User: My target is a cyclase from Actinomycetes, and I have a 65-residue minibinder for it.

Target sequence: MIIARMAPADEHEVAAIFGSYDQTSMPHEIGVRSRSLFRFHELYVHLIEFDRPGPEAMKIAQSLPDFRRISEELRPYITAYDPNWQSPRDAMAQRFYHWTAAPEGVARPQAGGRR

Starting binder: SMTFEEIMLKWFKDNGIDIEDPEVKQEMEMMLSYYKFMVGGKKAKEKISKKEAIQYMLMMLLMFG

Computed backbone of the complex, before any changes:
Amino acid sequence: MIIARMAPADEHEVAAIFGSYDQTSMPHEIGVRSRSLFRFHELYVHLIEFDRPGPEAMKIAQSLPDFRRISEELRPYITAYDPNWQSPRDAMAQRFYHWTAAPEGVARPQAGGRR
Amino acid sequence: SMTFEEIMLKWFKDNGIDIEDPEVKQEMEMMLSYYKFMVGGKKAKEKISKKEAIQYMLMMLLMFG
Repeated sequence: MIIARMAPADEHEVAAIFGSYDQTSMPHEIGVRSRSLFRFHELYVHLIEFDRPGPEAMKIAQSLPDFRRISEELRPYITAYDPNWQSPRDAMAQRFYHWTAAPEGVARPQAGGRR
Repeated sequence: SMTFEEIMLKWFKDNGIDIEDPEVKQEMEMMLSYYKFMVGGKKAKEKISKKEAIQYMLMMLLMFG
């Protein structure tokens, strides 16, 4: 989950850029399974799911003629959330708690199922 | 001034990130590969501002993070 800044007035233009890209074969070739964009004031949230590892997706994207163009078209609209970035991880939401329910009707042993 | 690679390495080191960690090495290679793809291998060896380097790292994370 990537956190950045975008002016609220640019919301429709950013959606149009992704929409033009996502309506081609390009996201399928790269392995994008889903994309969701959220805005809260000037806060931009990007959720993306891949069907393959990131390095493999990157290599495929670099073979596609329009991938550089999409990256360049987005650049004017999306900026760093924290102007004092100390690492690339400062754009990533940090999970500080995680819990999952067991599937309904199925117990899942934590430690005793297999060695 | 520094190159993109030098800026990226300095950030990882300054934040106590273990650059010998295989996952970290892979992330750094992805960022460098993305930058070279965007600007070309010749220009990737030129000096770049910290602000501009941050923008390229953000774009890589946005597309692949």

What is the site like?

Reply: It spans target strands carrying I2, A4, Y44 and H46, helices carrying M58, F67 and R75, and a stretch of loop and helix from W85 to M92. The binder meets it with helices 1, 2 and 4. All structures and binding changes here are computed, with no measurement to confirm them.

User: If the binder had N to D at position 15, would it lose grip on the target?

Reply: No, its predicted grip tightens, and the mutation is carried forward. In helix 1, N15 touches the target's Q86 and hydrogen bonds to its backbone. D15 moves both interactions to the target's S87, which may be a better partner for a charged hydrogen bond acceptor. The binder's L61 and L62 also gain contact with the target's I2.

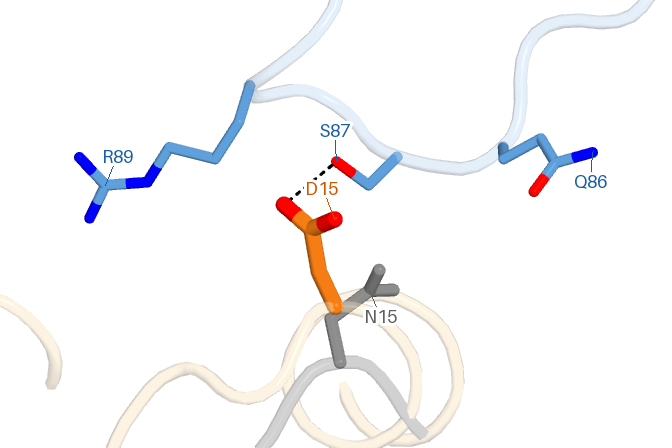
N to D at position 15, with the old side chain gray, the new one orange, and target Q86, S87 and R89 blue. Here and below, any dashes link polar atoms that lie close in one sampled model; the discussion ignores those that don't recur across predictions.

User: Is F to Y at position 12 likely to gain or lose affinity?

Reply: It is predicted to gain, so Y12 joins D15 in the best design so far. Either ring rests against the target's P88 from helix 1, while the binder's W11 loses its contact with that proline. The added hydroxyl shows no hydrogen bond to the target, so the contacts leave the gain unexplained.

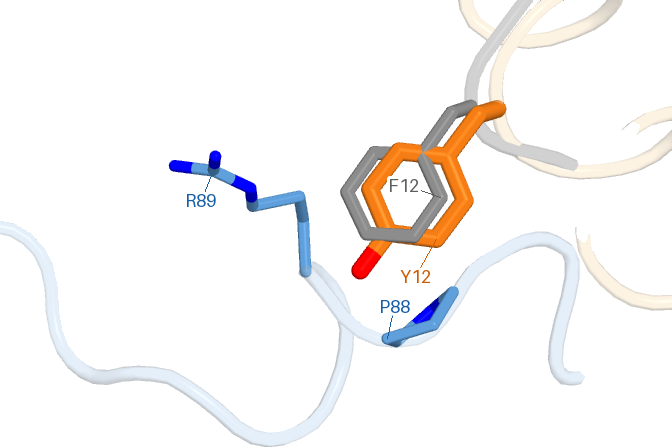
F to Y at position 12, beside target P88 and R89.

User: Before I order Q to E at position 26, does it hurt binding?

Reply: No, it is predicted to be essentially neutral, and Q26 stays. Both side chains lie against the target's P55 from helix 2. They are nearly the same shape, and that contact seems indifferent to the added charge.

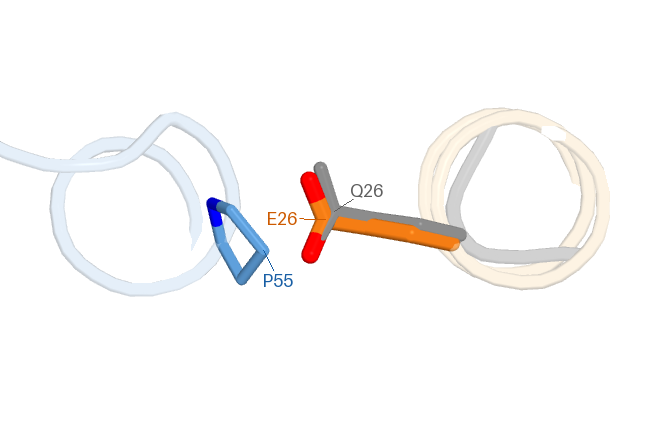
Q to E at position 26, beside target P55.

User: Does L to I at position 61 do anything to binding?

Reply: Yes, it greatly weakens predicted binding, so L61 stays. From helix 4, leucine touches the target's I2, P88 and M92. Isoleucine keeps these and adds W85, but contacts shift elsewhere: among other changes, the binder's M30, S33 and M57 lose interactions with the target's G54, Q62 and P88, respectively. Branching closer to the backbone may alter how the whole binder sits.

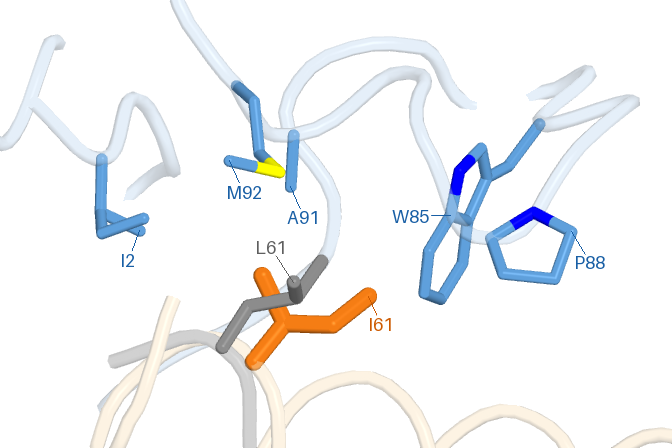
L to I at position 61, among target I2, W85, P88 and M92.

User: In what direction, if any, would L to F at position 58 move binding?

Reply: Steeply downward in the prediction, so the mutation is dropped. L58, in helix 4, nestles among the target's A4, I78, T79 and W85. With phenylalanine, the binder cannot be placed reliably, leaving no new contacts to interpret. The rigid ring is plausibly too large for that space.

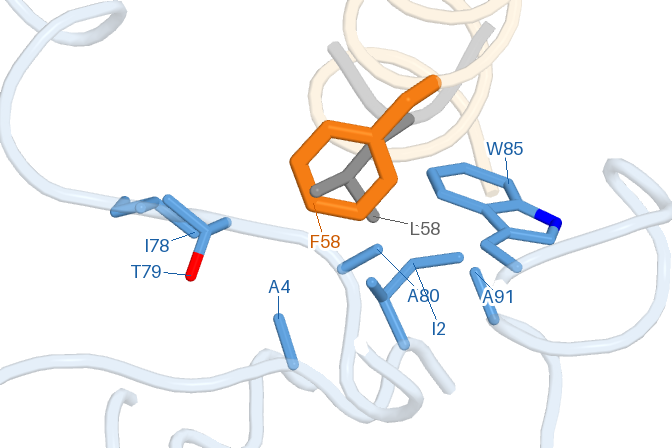
L to F at position 58, with target A4, I78, T79 and W85.

User: Would you expect F to W at position 64 to bind less well than the best design so far?

Reply: Yes, far weaker binding is expected, and F64 is retained. Near the end of helix 4, its ring fits among the target's F50, A57, M58, A61 and F67. The tryptophan variant has no dependable bound structure. This hydrophobic pocket may have room for one ring but not a fused pair.

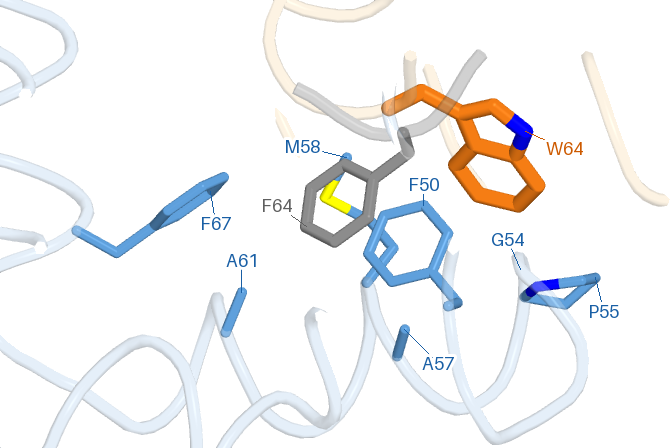
F to W at position 64, with target F50, A57, M58, A61 and F67.

User: Would E to W at position 27 loosen the binder's grip?

Reply: Yes, its modelled grip loosens, so E27 stays. This helix 2 glutamate forms a salt bridge with the target's R89, whereas tryptophan finds no lasting partner. New contacts from the binder's W11 and M57 to the target's Q86 and W85 apparently do not compensate. This trial alone cannot separate losing the charge from adding bulk.

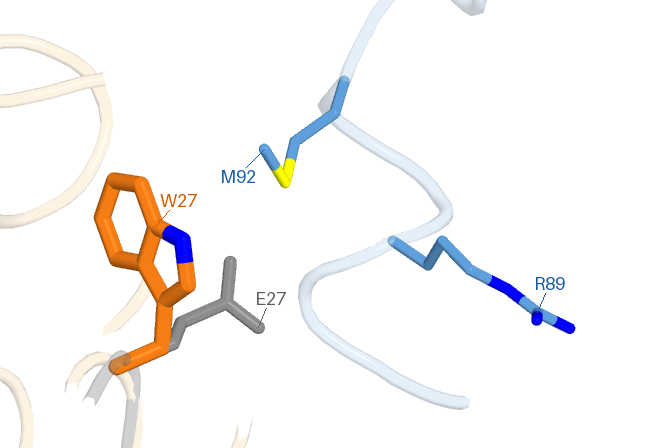
E to W at position 27, near target R89 and M92.

User: Assess whether I to V at position 54 gains or loses affinity.

Reply: Likely neither; computed affinity holds, and I54 remains. Both residues lean on the target's W85 from helix 4. Valine is one carbon smaller but still reaches it, suggesting that the extra carbon adds little.

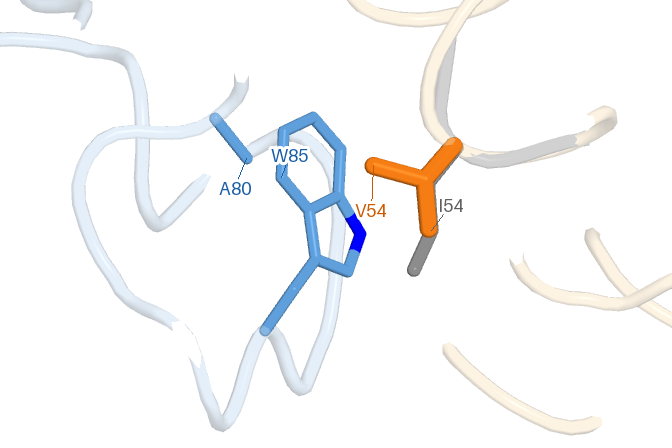
I to V at position 54, beside target A80 and W85.

User: Before M to K at position 63 goes on the order sheet, does it hurt binding?

Reply: Yes, predicted binding suffers badly, and M63 is kept. Methionine in helix 4 lies against the target's F67, while the lysine variant yields no trustworthy arrangement on the target. The likely cost is putting a charge against a hydrophobic surface, away from water.

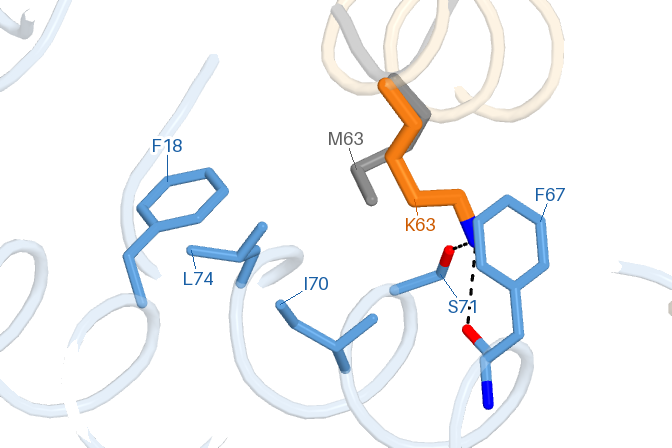
M to K at position 63, with target F67, I70, S71 and L74.

User: Does S to M at position 33 affect binding at all?

Reply: Not really; it is computed as neutral, so S33 stays. In helix 2, serine hydrogen bonds to the target's Q62 through both side chain and backbone. Methionine keeps the backbone bond and trades the other for contact with the target's M58, which may be an even exchange.

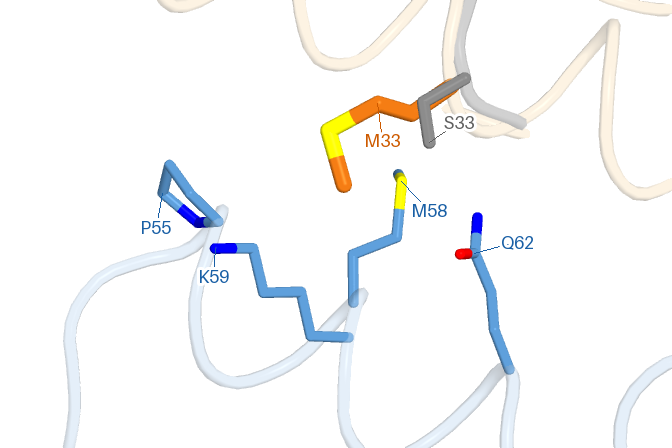
S to M at position 33, near target M58 and Q62.

User: Which way, if any, would E to L at position 27 move binding?

Reply: Predicted binding stays put, and E27 remains. Leucine gives up the salt bridge to the target's R89 and only grazes its M92. The bridge therefore looks dispensable, so the loss with tryptophan more plausibly reflects its size or shape.

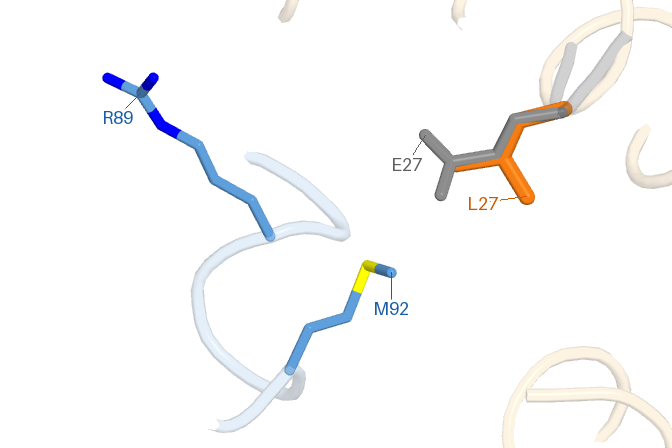
E to L at position 27, near target R89 and M92.

User: Should I anticipate weaker binding from M to F at position 63?

Reply: No, comparable binding is predicted, and M63 stays. Phenylalanine keeps the contact with the target's F67 and also reaches I70, S71 and L74, without evident benefit. Taken with the lysine trial, this suggests that being hydrophobic matters more here than exact shape.

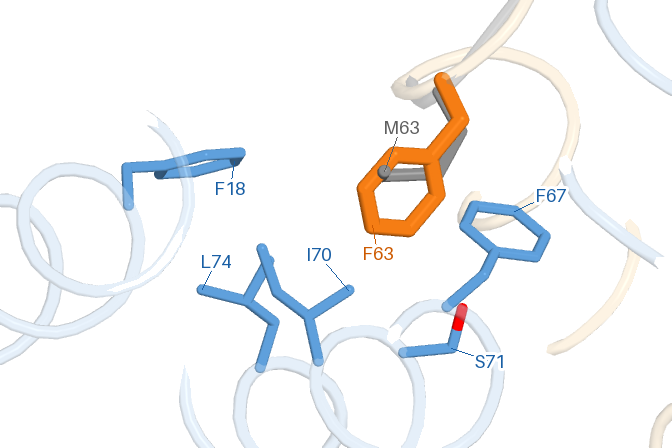
M to F at position 63, with target F67, I70, S71 and L74.

User: If F to L at position 37 were made, would the binder lose grip?

Reply: No, its modelled grip is about the same, so F37 is kept. From helix 2, phenylalanine covers the target's Q62, F67 and R68, and leucine retains the first two. Among other shifts, the binder's S33 loses its hydrogen bonding to the target's Q62, while its Y34 settles against the target's S71. A smaller hydrophobic side chain appears sufficient.

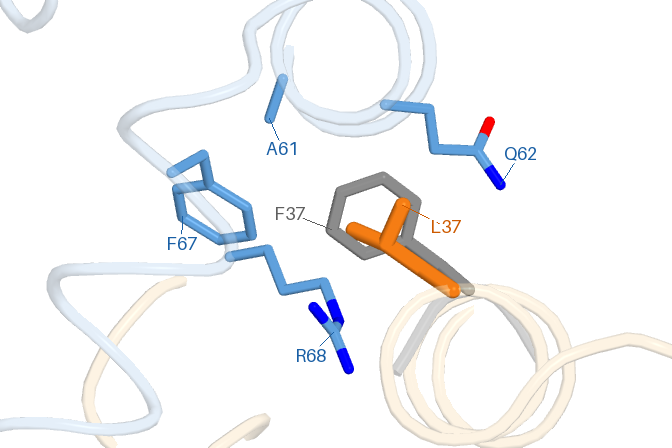
F to L at position 37, beside target Q62, F67 and R68.

User: Is L to I at position 58 likely to gain or lose affinity?

Reply: It is predicted to lose affinity, and L58 stays. Isoleucine still touches the target's W85 and picks up A80, but lets go of A4, I78 and T79. The binder's L62 also loses the target's I2. Since both an isomer and the larger phenylalanine fare worse, this pocket seems to select for leucine's shape.

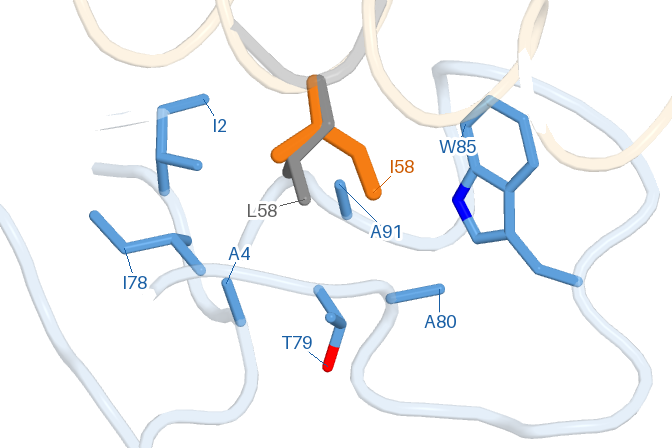
L to I at position 58, among target A4, I78, T79, A80 and W85.

User: Before I order Y to F at position 56, does binding suffer?

Reply: No, the prediction is essentially neutral, and Y56 remains. Either ring lies along the target's R75 from helix 4, so the hydroxyl probably contributes little.

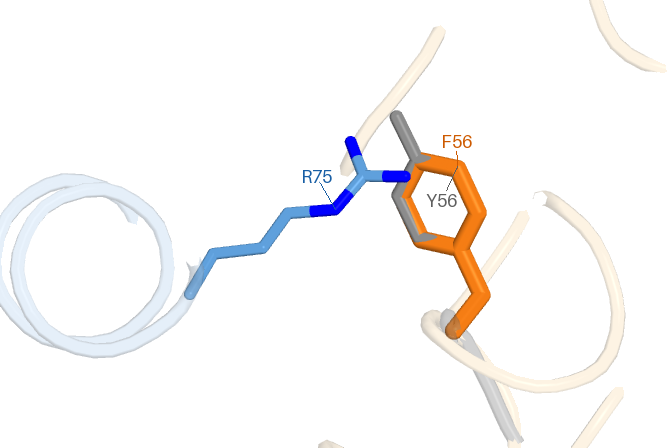
Y to F at position 56, beside target R75.

User: Does L to K at position 62 change binding?

Reply: Yes, it sharply weakens computed binding and is set aside. L62 reaches from helix 4 to the target's I2, Y44, H46 and I78. No reliable complex emerges with lysine, presumably because this largely nonpolar recess cannot accommodate a buried charge.

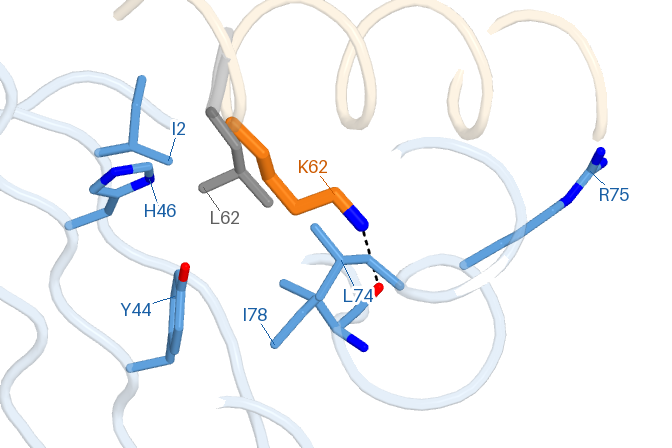
L to K at position 62, with target I2, Y44, H46 and I78.

User: In what direction, if any, would W to Q at position 11 move binding?

Reply: Strongly upward in the prediction, and the mutation is carried forward. In helix 1, tryptophan rests against the target's W85, Q86 and S87. Glutamine still touches the latter two and now hydrogen bonds to W85, while the binder's E27 gains contact with the target's M92. A slimmer, polar side chain may suit this loop better than a bulky ring.

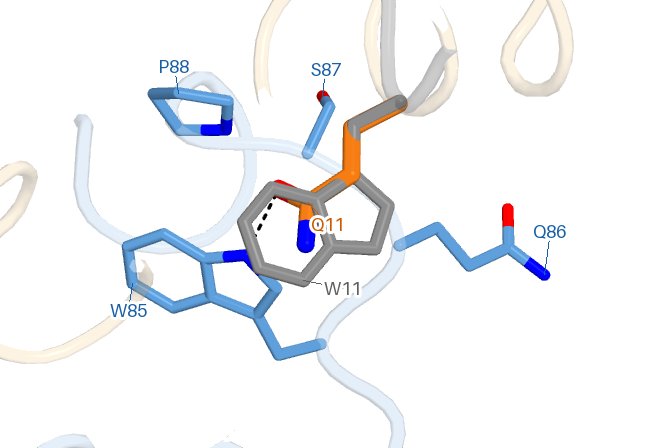
W to Q at position 11, beside target W85, Q86 and S87.

User: Which design is best overall?

Reply: The one combining W to Q at position 11, F to Y at position 12 and N to D at position 15, all in helix 1. It is predicted to bind far better than the start, and its interface is modelled with confidence.

Final binder: SMTFEEIMLKQYKDDGIDIEDPEVKQEMEMMLSYYKFMVGGKKAKEKISKKEAIQYMLMMLLMFG

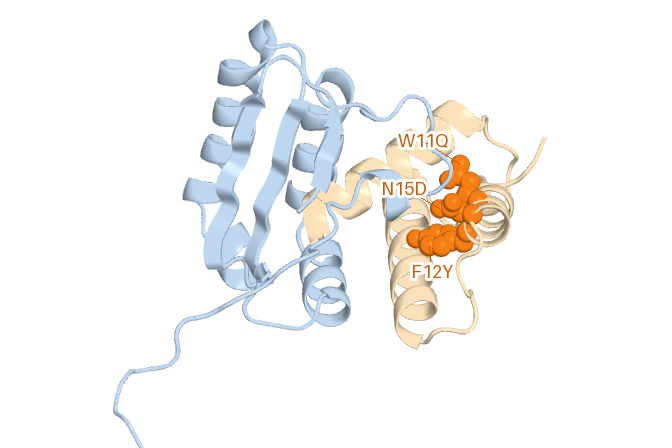
The final complex, with the target pale blue, the binder pale orange and side chains that differ from the start as orange spheres.

User: What does this target want from a binder?

Reply: The predictions favor a closely fitted hydrophobic face on binder helix 4 to carry the interface: leucine at positions 58, 61 and 62, methionine or phenylalanine at 63, and phenylalanine at 64. In helix 1, they favor hydrogen bonding from Q11 and D15 to the target's W85 and S87, even though D15 sits near the target's like-charged D90, along with Y12 against the target's P88.

Binder positions 26, 33, 37, 54 and 56 tolerate the mutations tried, and 27 accepts glutamate or leucine. The predictions argue against lysine at 62 or 63, isoleucine at 58 or 61, phenylalanine at 58, and tryptophan at 27 or 64.